Stepwise replacements in a minibinder against a Rhodobacterales host attachment protein

The target is a host attachment protein from Rhodobacterales, possibly one domain of it.

Target sequence: MVKLRKGAWIVVADGNKALLLRNLVEYPAPSFEVIAEQMPTVGADDLKPTDQSGRRADGGPNQKSAVAEPNWQQDARDRFAAELADLLYKRALKGAYDSLVLVASPKVLGALRPALHQEVARRVVAEIPKDLTNHPVPKLETLIKAEMDAM

Starting binder sequence: SFERREKVIDRYAEELKKKFGKHSLFKDAEDALFISFRIINETLEKLPLSEDEREKIVDEKLKKVYELLEKILKKYPNQ

Predicted structure:
């Protein structure tokens, strides 16, 4: 069980947005305040190839993976992860939080984790490998408490 | 509150970016501003000060840090 501290930050992200929350009260009944909602500065659609003349689908050595992601989608996810990591780094340096919970799909966590500076990484107290971005804040309070209690 | 004092550091960081955002040492200077703010703010939290007093001291000390950084970046321009 990992207890969610007062003042802890929670990042709830998918590949297109991140909701930054702060827990306002000590365990056991979390109450989240929205700090910010982050969007990529360059959207995935802006990275998508728009000139189709002469271009074909990827046919490289990875064709055994029928779910192989196009490189522009991975690039978009990596760019957003880097932007989010930089935001978290600057806020850590300022002392805005001492503990951090990451809530995102395994793919997003996989992009985010290597992008985090050590000053951010050392503050991460929990990772919840679920995309919960489509829930209102009161539901997030319940879901995230349940996940952390089960740890 | 932290938010009032955070507006002070954000103002200095934006000024630094405006003047020196293309400087090769901009990121290091920005980090130094943020770390300085954290140390000053944590020290002031230990003192029986009003929020107005805390904000004023943060501003005063950050101005000195900013002026030092500005002097360094001007002395060693990018190329």
């Amino acid at each position: 069980m990992v207890k969610l501290r007062k003042g802890a930050w929670i990042v709830v992200a998918d590949g297109n947005k991140a909701l930054l929350l702060r827990n306002l009260v000590e365990y056991p009944a979390p109450s989240f305040e929205v700090i910010a909602e982050q969007m990529p500065t360059v959207g995935a659609d802006d990275l998508k190839p728009t000139d189709q003349s002469g271009r074909r689908a990827d046919g490289g050595p990875n064709q055994k993976s029928a779910v192989a992601e196009p490189n522009w989608q991975q690039d978009a996810r990596d760019r957003f992860a880097a932007e989010l990591a930089d935001l978290l780094y600057k806020r850590a340096l300022k002392g805005a939080y001492d503990s951090l919970v990451l809530v995102a799909s395994p793919k997003v966590l996989g992009a985010l984790r290597p992008a985090l500076h050590q000053e951010v990484a050392r503050r991460v107290v929990a990772e919840i490998p679920k995309d919960l971005t489509n829930h209102p804040v009161p539901k997030l309070e319940t879901l995230i408490k349940a996940e952390m209690d089960a740890m | 509150s932290f938010e009032r004092r955070e507006k002070v550091i954000d103002r200095y960081a934006e000024e630094l970016k405006k003047k020196f955002g293309k400087h090769s040492l901009f990121k290091d200077a920005e980090d130094a501003l943020f770390i300085s703010f954290r140390i000053i703010n944590e020290t002031l939290e230990k003192l029986p000060l009003s929020e107005d007093e805390r904000e004023k001291i943060v501003d005063e000390k950050l101005k000195k840090v900013y002026e030092l950084l500005e002097k360094i970046l001007k002395k060693y321009p990018n190329q």

All structures and binding effects described here come from computation, and none has been measured.

The first step is K27R, in helix 2 of the binder, where Lys27 forms a salt bridge with the target's Asp86. The replacement is computed to be about neutral. Arginine keeps the bridge but lies near the like charge of target Lys90, and binder Glu3 now sits close to target Glu33. Either positive side chain seems able to serve Asp86, and the starting sequence remains the working design.

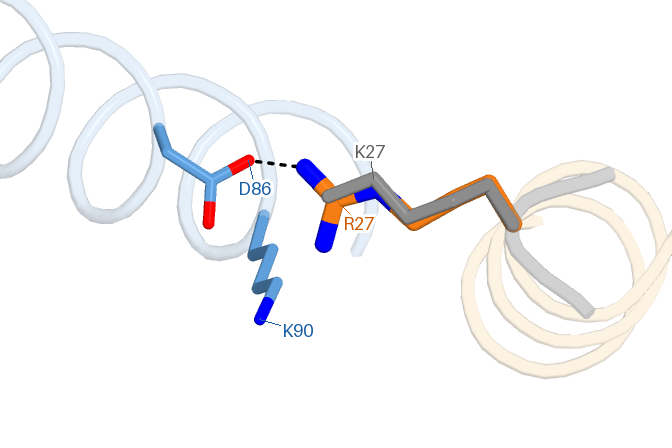
K27R beside target Asp86 and Lys90, with the old side chain in gray, the new one in orange and the target's residues in blue. These views use one predicted model apiece and draw its polar contacts as dashes; a bond that most other predictions lack is treated as absent in the text.

D10E lengthens an acidic side chain in binder helix 1 that pairs with target Lys94. This is computed to be strongly unfavorable, and the variant has no reliable placement on the target. Since the charge is unchanged, the extra methylene may put the carboxylate in a poorer position to meet the lysine. Asp10 stays.

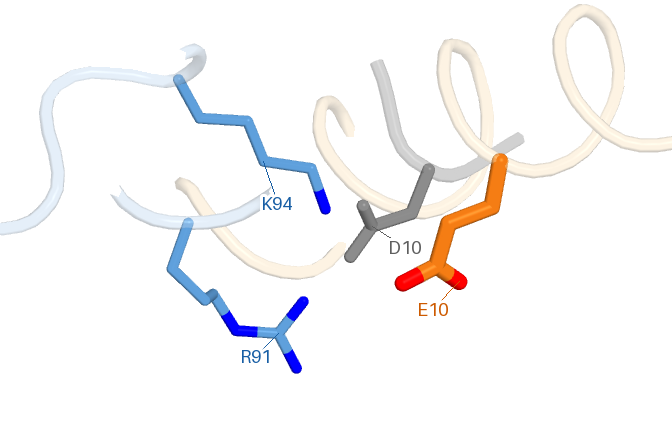
D10E with target Arg91 and Lys94.

Next comes R38L in binder helix 2. Arg38 lies against target Leu93, Lys94 and Gly95, where a target helix runs into a loop. The result is computed to be very unfavorable, with no dependable model of the complex. Leucine is hydrophobic like the arginine's stem, but it is shorter, branched and uncharged, and may be unable to follow the same surface. The working design keeps Arg38.

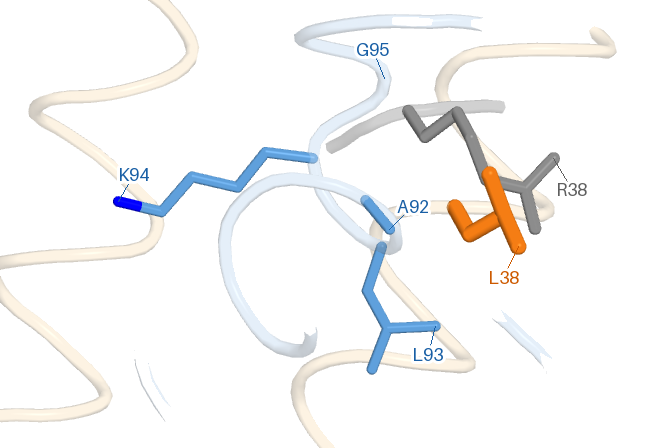
R38L with target Ala92, Leu93, Lys94 and Gly95.

F37Y adds a hydroxyl to a ring in binder helix 2 that rests on target Lys94. It is computed to be highly unfavorable and is dropped. No convincing bound arrangement emerges, so the cause is uncertain, though a polar tip may be unwelcome where the ring covers the lysine's hydrocarbon chain.

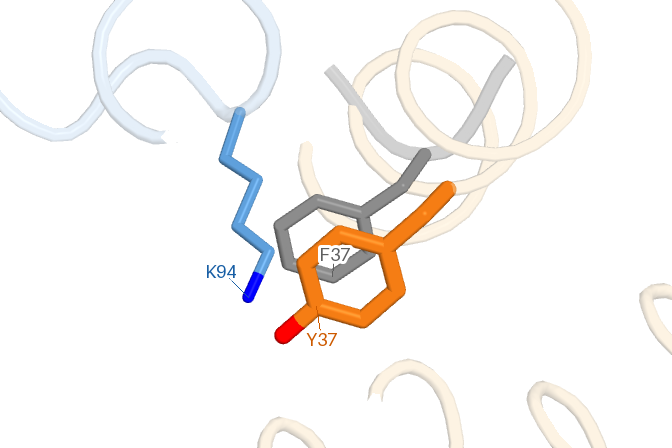
F37Y with target Lys94.

With R38T, a small polar residue takes the place of the binder arginine that spans target Leu93, Lys94 and Gly95. The effect is computed to be strongly unfavorable, and the binder's position becomes uncertain. Threonine branches right next to the backbone, which suits helices poorly, and it probably cannot cover what the arginine does. It is not adopted.

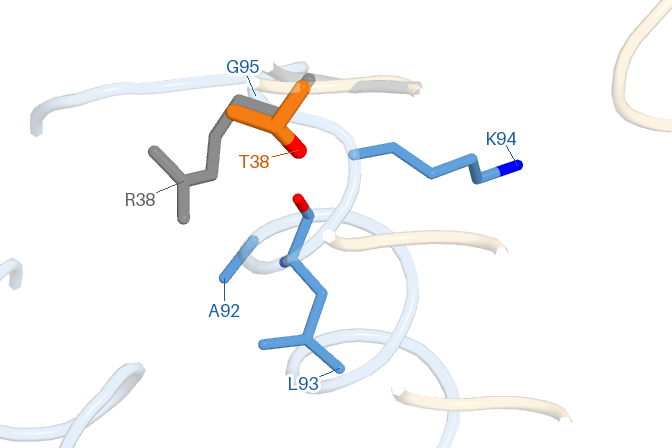
R38T laid onto the earlier design's pose, with target Ala92, Leu93, Lys94 and Gly95.

F2N acts near the start of binder helix 1, where Phe2 leans on the target's loop residues Gly95 and Ala96. This replacement is computed to be very unfavorable, and no trustworthy complex is found. Glycine and alanine leave a shallow surface that a flat ring can cover, which the small, polar asparagine presumably cannot do. Phe2 is retained.

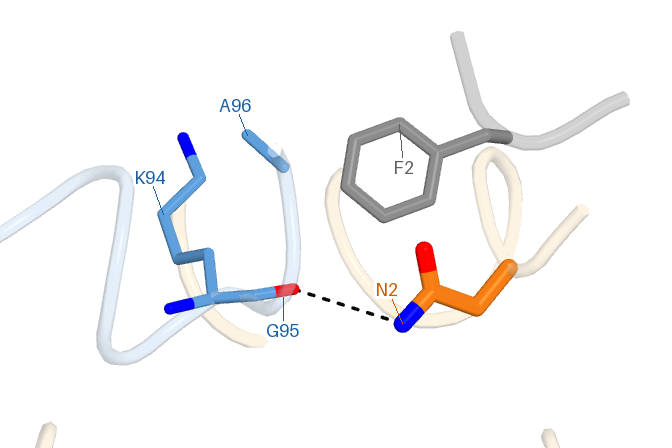
F2N with target Lys94, Gly95 and Ala96.

D10S exchanges the binder aspartate that bridges to target Lys94 for a short, neutral side chain. It is computed to be markedly unfavorable, again without a settled binding mode. Serine has the shortness but not the charge, and glutamate has the charge but not the shortness, so the position appears to want both. The working design is unchanged.

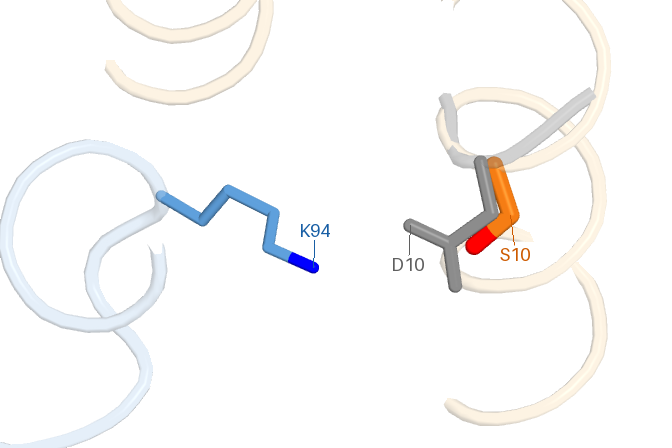
D10S laid onto the earlier design's pose, with target Lys94.

In F34L, the residue replaced is a phenylalanine of binder helix 2 that sits against target Lys90, Leu93 and Lys94. The change is computed to be favorable. Leucine touches the same residues, while binder Glu6 now also packs against Lys94 and binder Glu30 against Lys90. Binder Glu3 comes near the like charge of target Glu33. A slimmer hydrophobic side chain may fit better between the lysine stems and let its neighbors settle closer. F34L enters the working design.

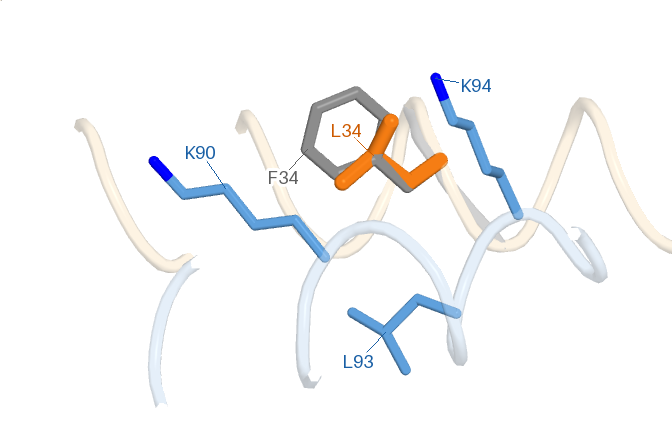
F34L with target Lys90, Leu93 and Lys94.

The following step, I35Q, concerns the next residue along the binder helix, an isoleucine in contact with target Leu93. It is computed to be unfavorable. Glutamine still reaches Leu93, but a polar amide is likely a poorer partner for leucine than a pure hydrocarbon is. Ile35 is kept.

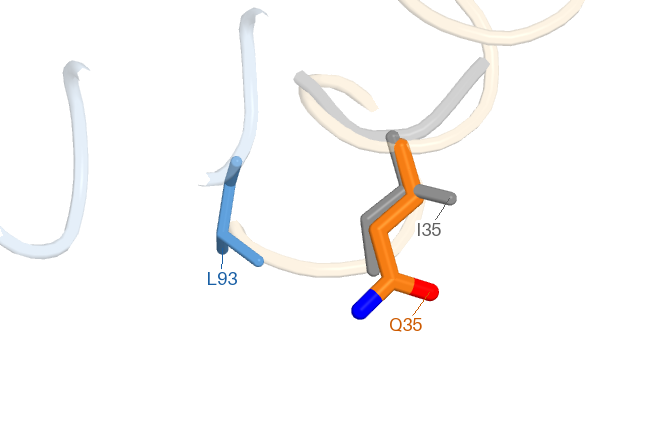
I35Q with target Leu93.

F37Y is now tried on the design carrying Leu34, with binder Phe37 still lying on target Lys94. Here it is computed to be unfavorable. Tyrosine holds the Lys94 contact, but binder Phe2 leaves target Gly95 and Ala96, and binder Glu3 loses its salt bridge to target Arg22. The hydroxyl may therefore disturb how the start of helix 1 is seated. Position 37 remains phenylalanine.

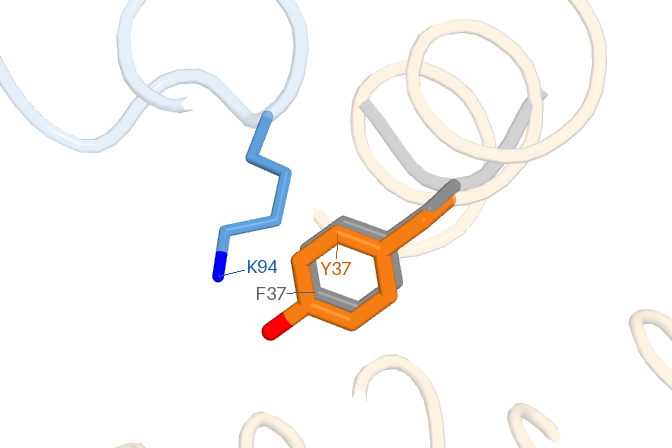
F37Y in the Leu34 design, with target Lys94.

L34V shortens the binder leucine that nestles among target Lys90, Leu93 and Lys94. The outcome is computed to be strongly unfavorable, and the complex can no longer be modelled with confidence. The gain from leucine is evidently not a matter of smaller being better: valine probably falls short of the surface and is also a weaker helix former. Leu34 stays.

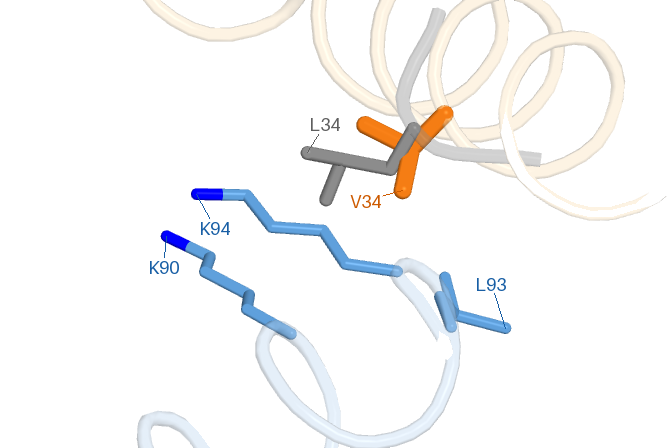
L34V with target Lys90, Leu93 and Lys94.

I9V removes a methyl group from a residue in binder helix 1 that only grazes target Lys94. This step is computed to be strongly favorable. Valine makes the same marginal contact, but binder Glu6 gains a salt bridge to target Arg91. The contacts at position 9 do not explain so large an effect; perhaps the smaller side chain lets helix 1 shift enough to bring Glu6 within reach. The working design now carries both F34L and I9V.

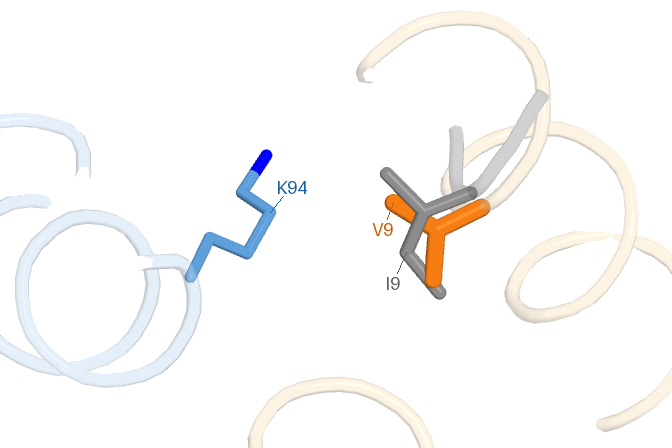
I9V with target Lys94.

R38A trims binder residue 38 to a methyl group. In the working design, Arg38 covers target Leu93, Lys94 and Gly95 and lies near the like charge of target Arg123. The replacement is computed to be unfavorable. Alanine touches only Lys94, which binder Val9 now packs against as well. The lost coverage of Leu93 and Gly95 seems to outweigh any relief from repulsion, so the arginine is kept.

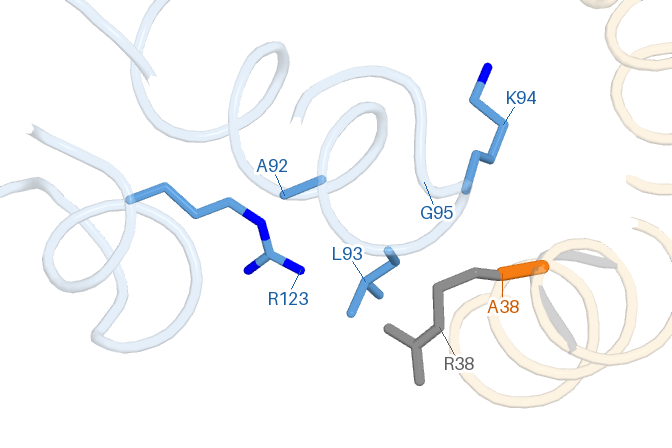
R38A with target Ala92, Leu93, Lys94, Gly95 and Arg123.

R38V puts a compact hydrophobic residue in place of the same binder arginine, with its reach across target Leu93 to Gly95. It is computed to be very unfavorable and yields no credible bound structure. Every substitute tried here is shorter than arginine and uncharged, and the branched ones fare worse than alanine, although leucine and threonine were tried on the starting design. A long, flexible side chain seems to suit this spot, and Arg38 remains.

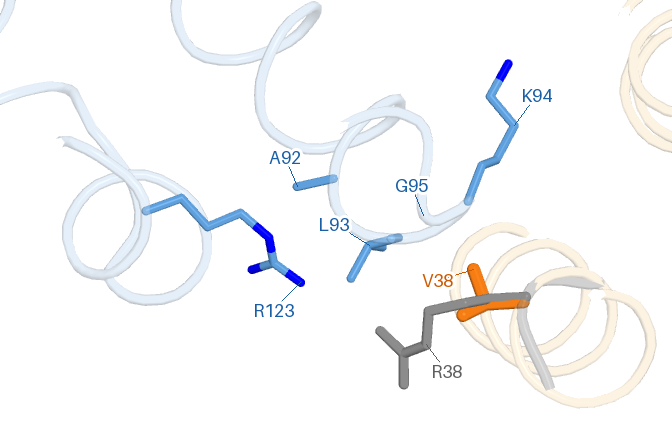
R38V laid onto the earlier design's pose, with target Ala92, Leu93, Lys94, Gly95 and Arg123.

E42K reverses a charge farther along binder helix 2, where Glu42 has no consistent contact with the target. The reversal is computed to be essentially neutral. Lysine finds no lasting partner either, as fits a position outside the interface, and the working design keeps Glu42.

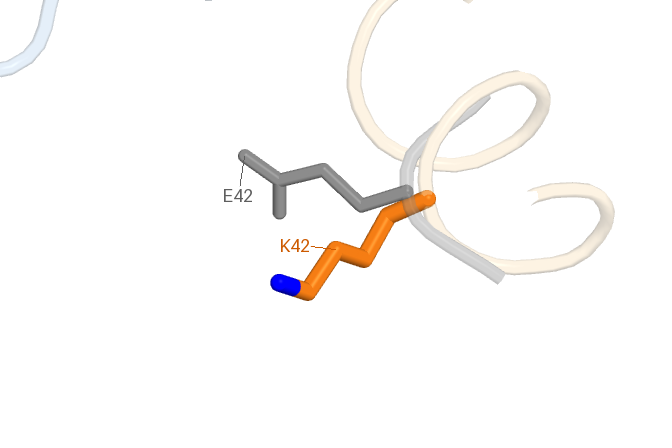
E42K, with no target residue close enough to be drawn.

With F37Q, a flexible amide replaces the binder ring that lies on target Lys94. This is computed to be highly unfavorable. Glutamine only brushes Lys94, binder Phe2 comes away from target Gly95 and Ala96, and the bridge from binder Glu6 to target Arg91 is lost. Tyrosine also dislodges Phe2, which suggests that a wholly nonpolar ring at 37 both covers the lysine and supports helix 1. Phe37 is retained.

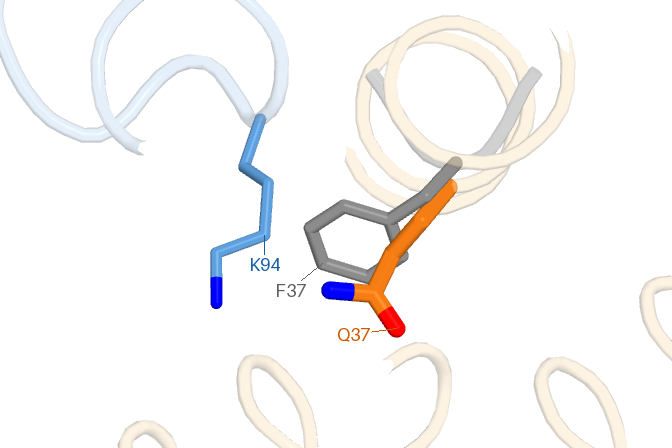
F37Q with target Lys94.

I35H introduces an imidazole ring where binder Ile35 meets target Leu93. The change is computed to be strongly unfavorable. Histidine hardly reaches Leu93, and a salt bridge regained between binder Lys27 and target Asp86 does not make up the difference. As with glutamine, a polar group seems a poor match for this leucine, and Ile35 stays.

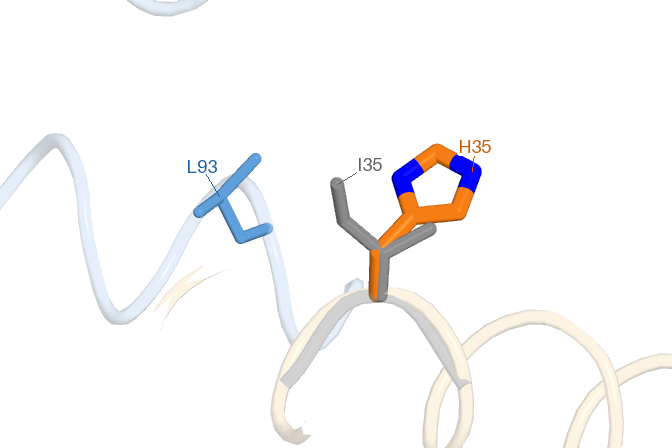
I35H with target Leu93.

L34E places a negative charge at the binder position where leucine contacts target Lys90, Leu93 and Lys94. It is computed to be very unfavorable. Glutamate still touches Leu93 and Lys94, and binder Val9 packs against Lys94, but the contact with Lys90 is lost and no salt bridge forms with either lysine. This site probably presents the lysines' hydrocarbon stems, where a carboxylate would give up its water for little return. Leu34 is kept.

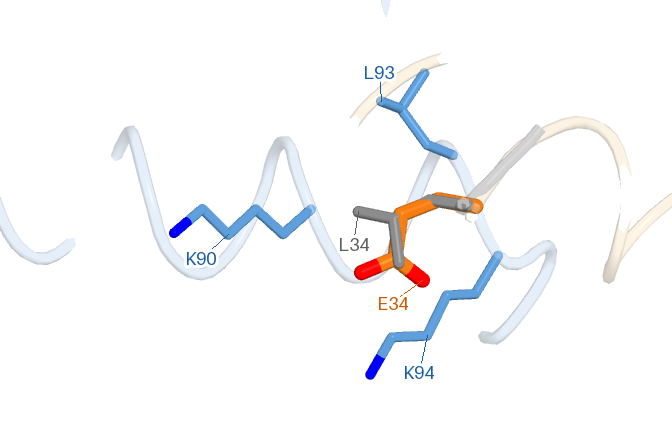
L34E with target Lys90, Leu93 and Lys94.

The best design overall is the starting sequence with F34L and I9V. It is computed to be far more favorable than the start, and its interface is predicted with confidence.

Final binder sequence: SFERREKVVDRYAEELKKKFGKHSLFKDAEDALLISFRIINETLEKLPLSEDEREKIVDEKLKKVYELLEKILKKYPNQ

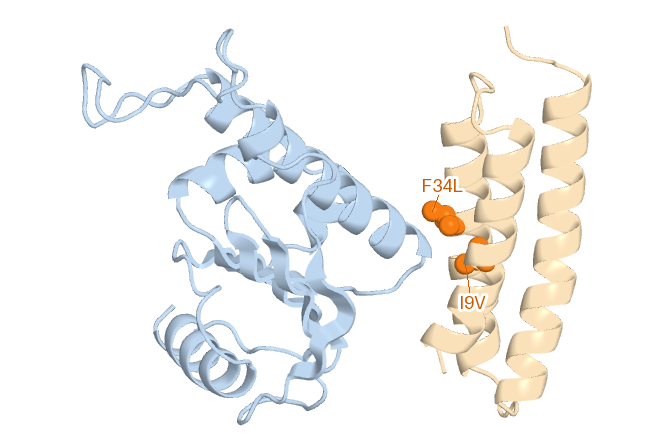
The whole final complex, with the target in pale blue, the binder in pale orange and the side chains that differ from the start as orange spheres.

For this target, the predictions favor a binder that wraps the helix end around Leu93 and Lys94 in nonpolar side chains. On the binder, that means leucine at 34, which does better than phenylalanine, valine or glutamate, along with isoleucine at 35 and phenylalanine at 37. Phe2 covers the target's Gly95 and Ala96, and the long Arg38 lies across Leu93 to Gly95. At the fringe, valine is preferred to isoleucine at binder position 9.

Around this patch, the models place acidic binder residues against the target's basic ones: Asp10 with Lys94, Glu6 with Arg91 and Lys94, Glu30 with Lys90, and Glu3 with Arg22. Binder Asp31 adds a hydrogen bond to target Tyr89. Of these, only Asp10 was varied, and neither glutamate nor serine can stand in for it. Binder positions 27 and 42 tolerate the replacements tried. The predictions argue against polar or charged groups at binder positions 2, 34, 35 and 37, against valine at 34, and against shorter or branched side chains at 38.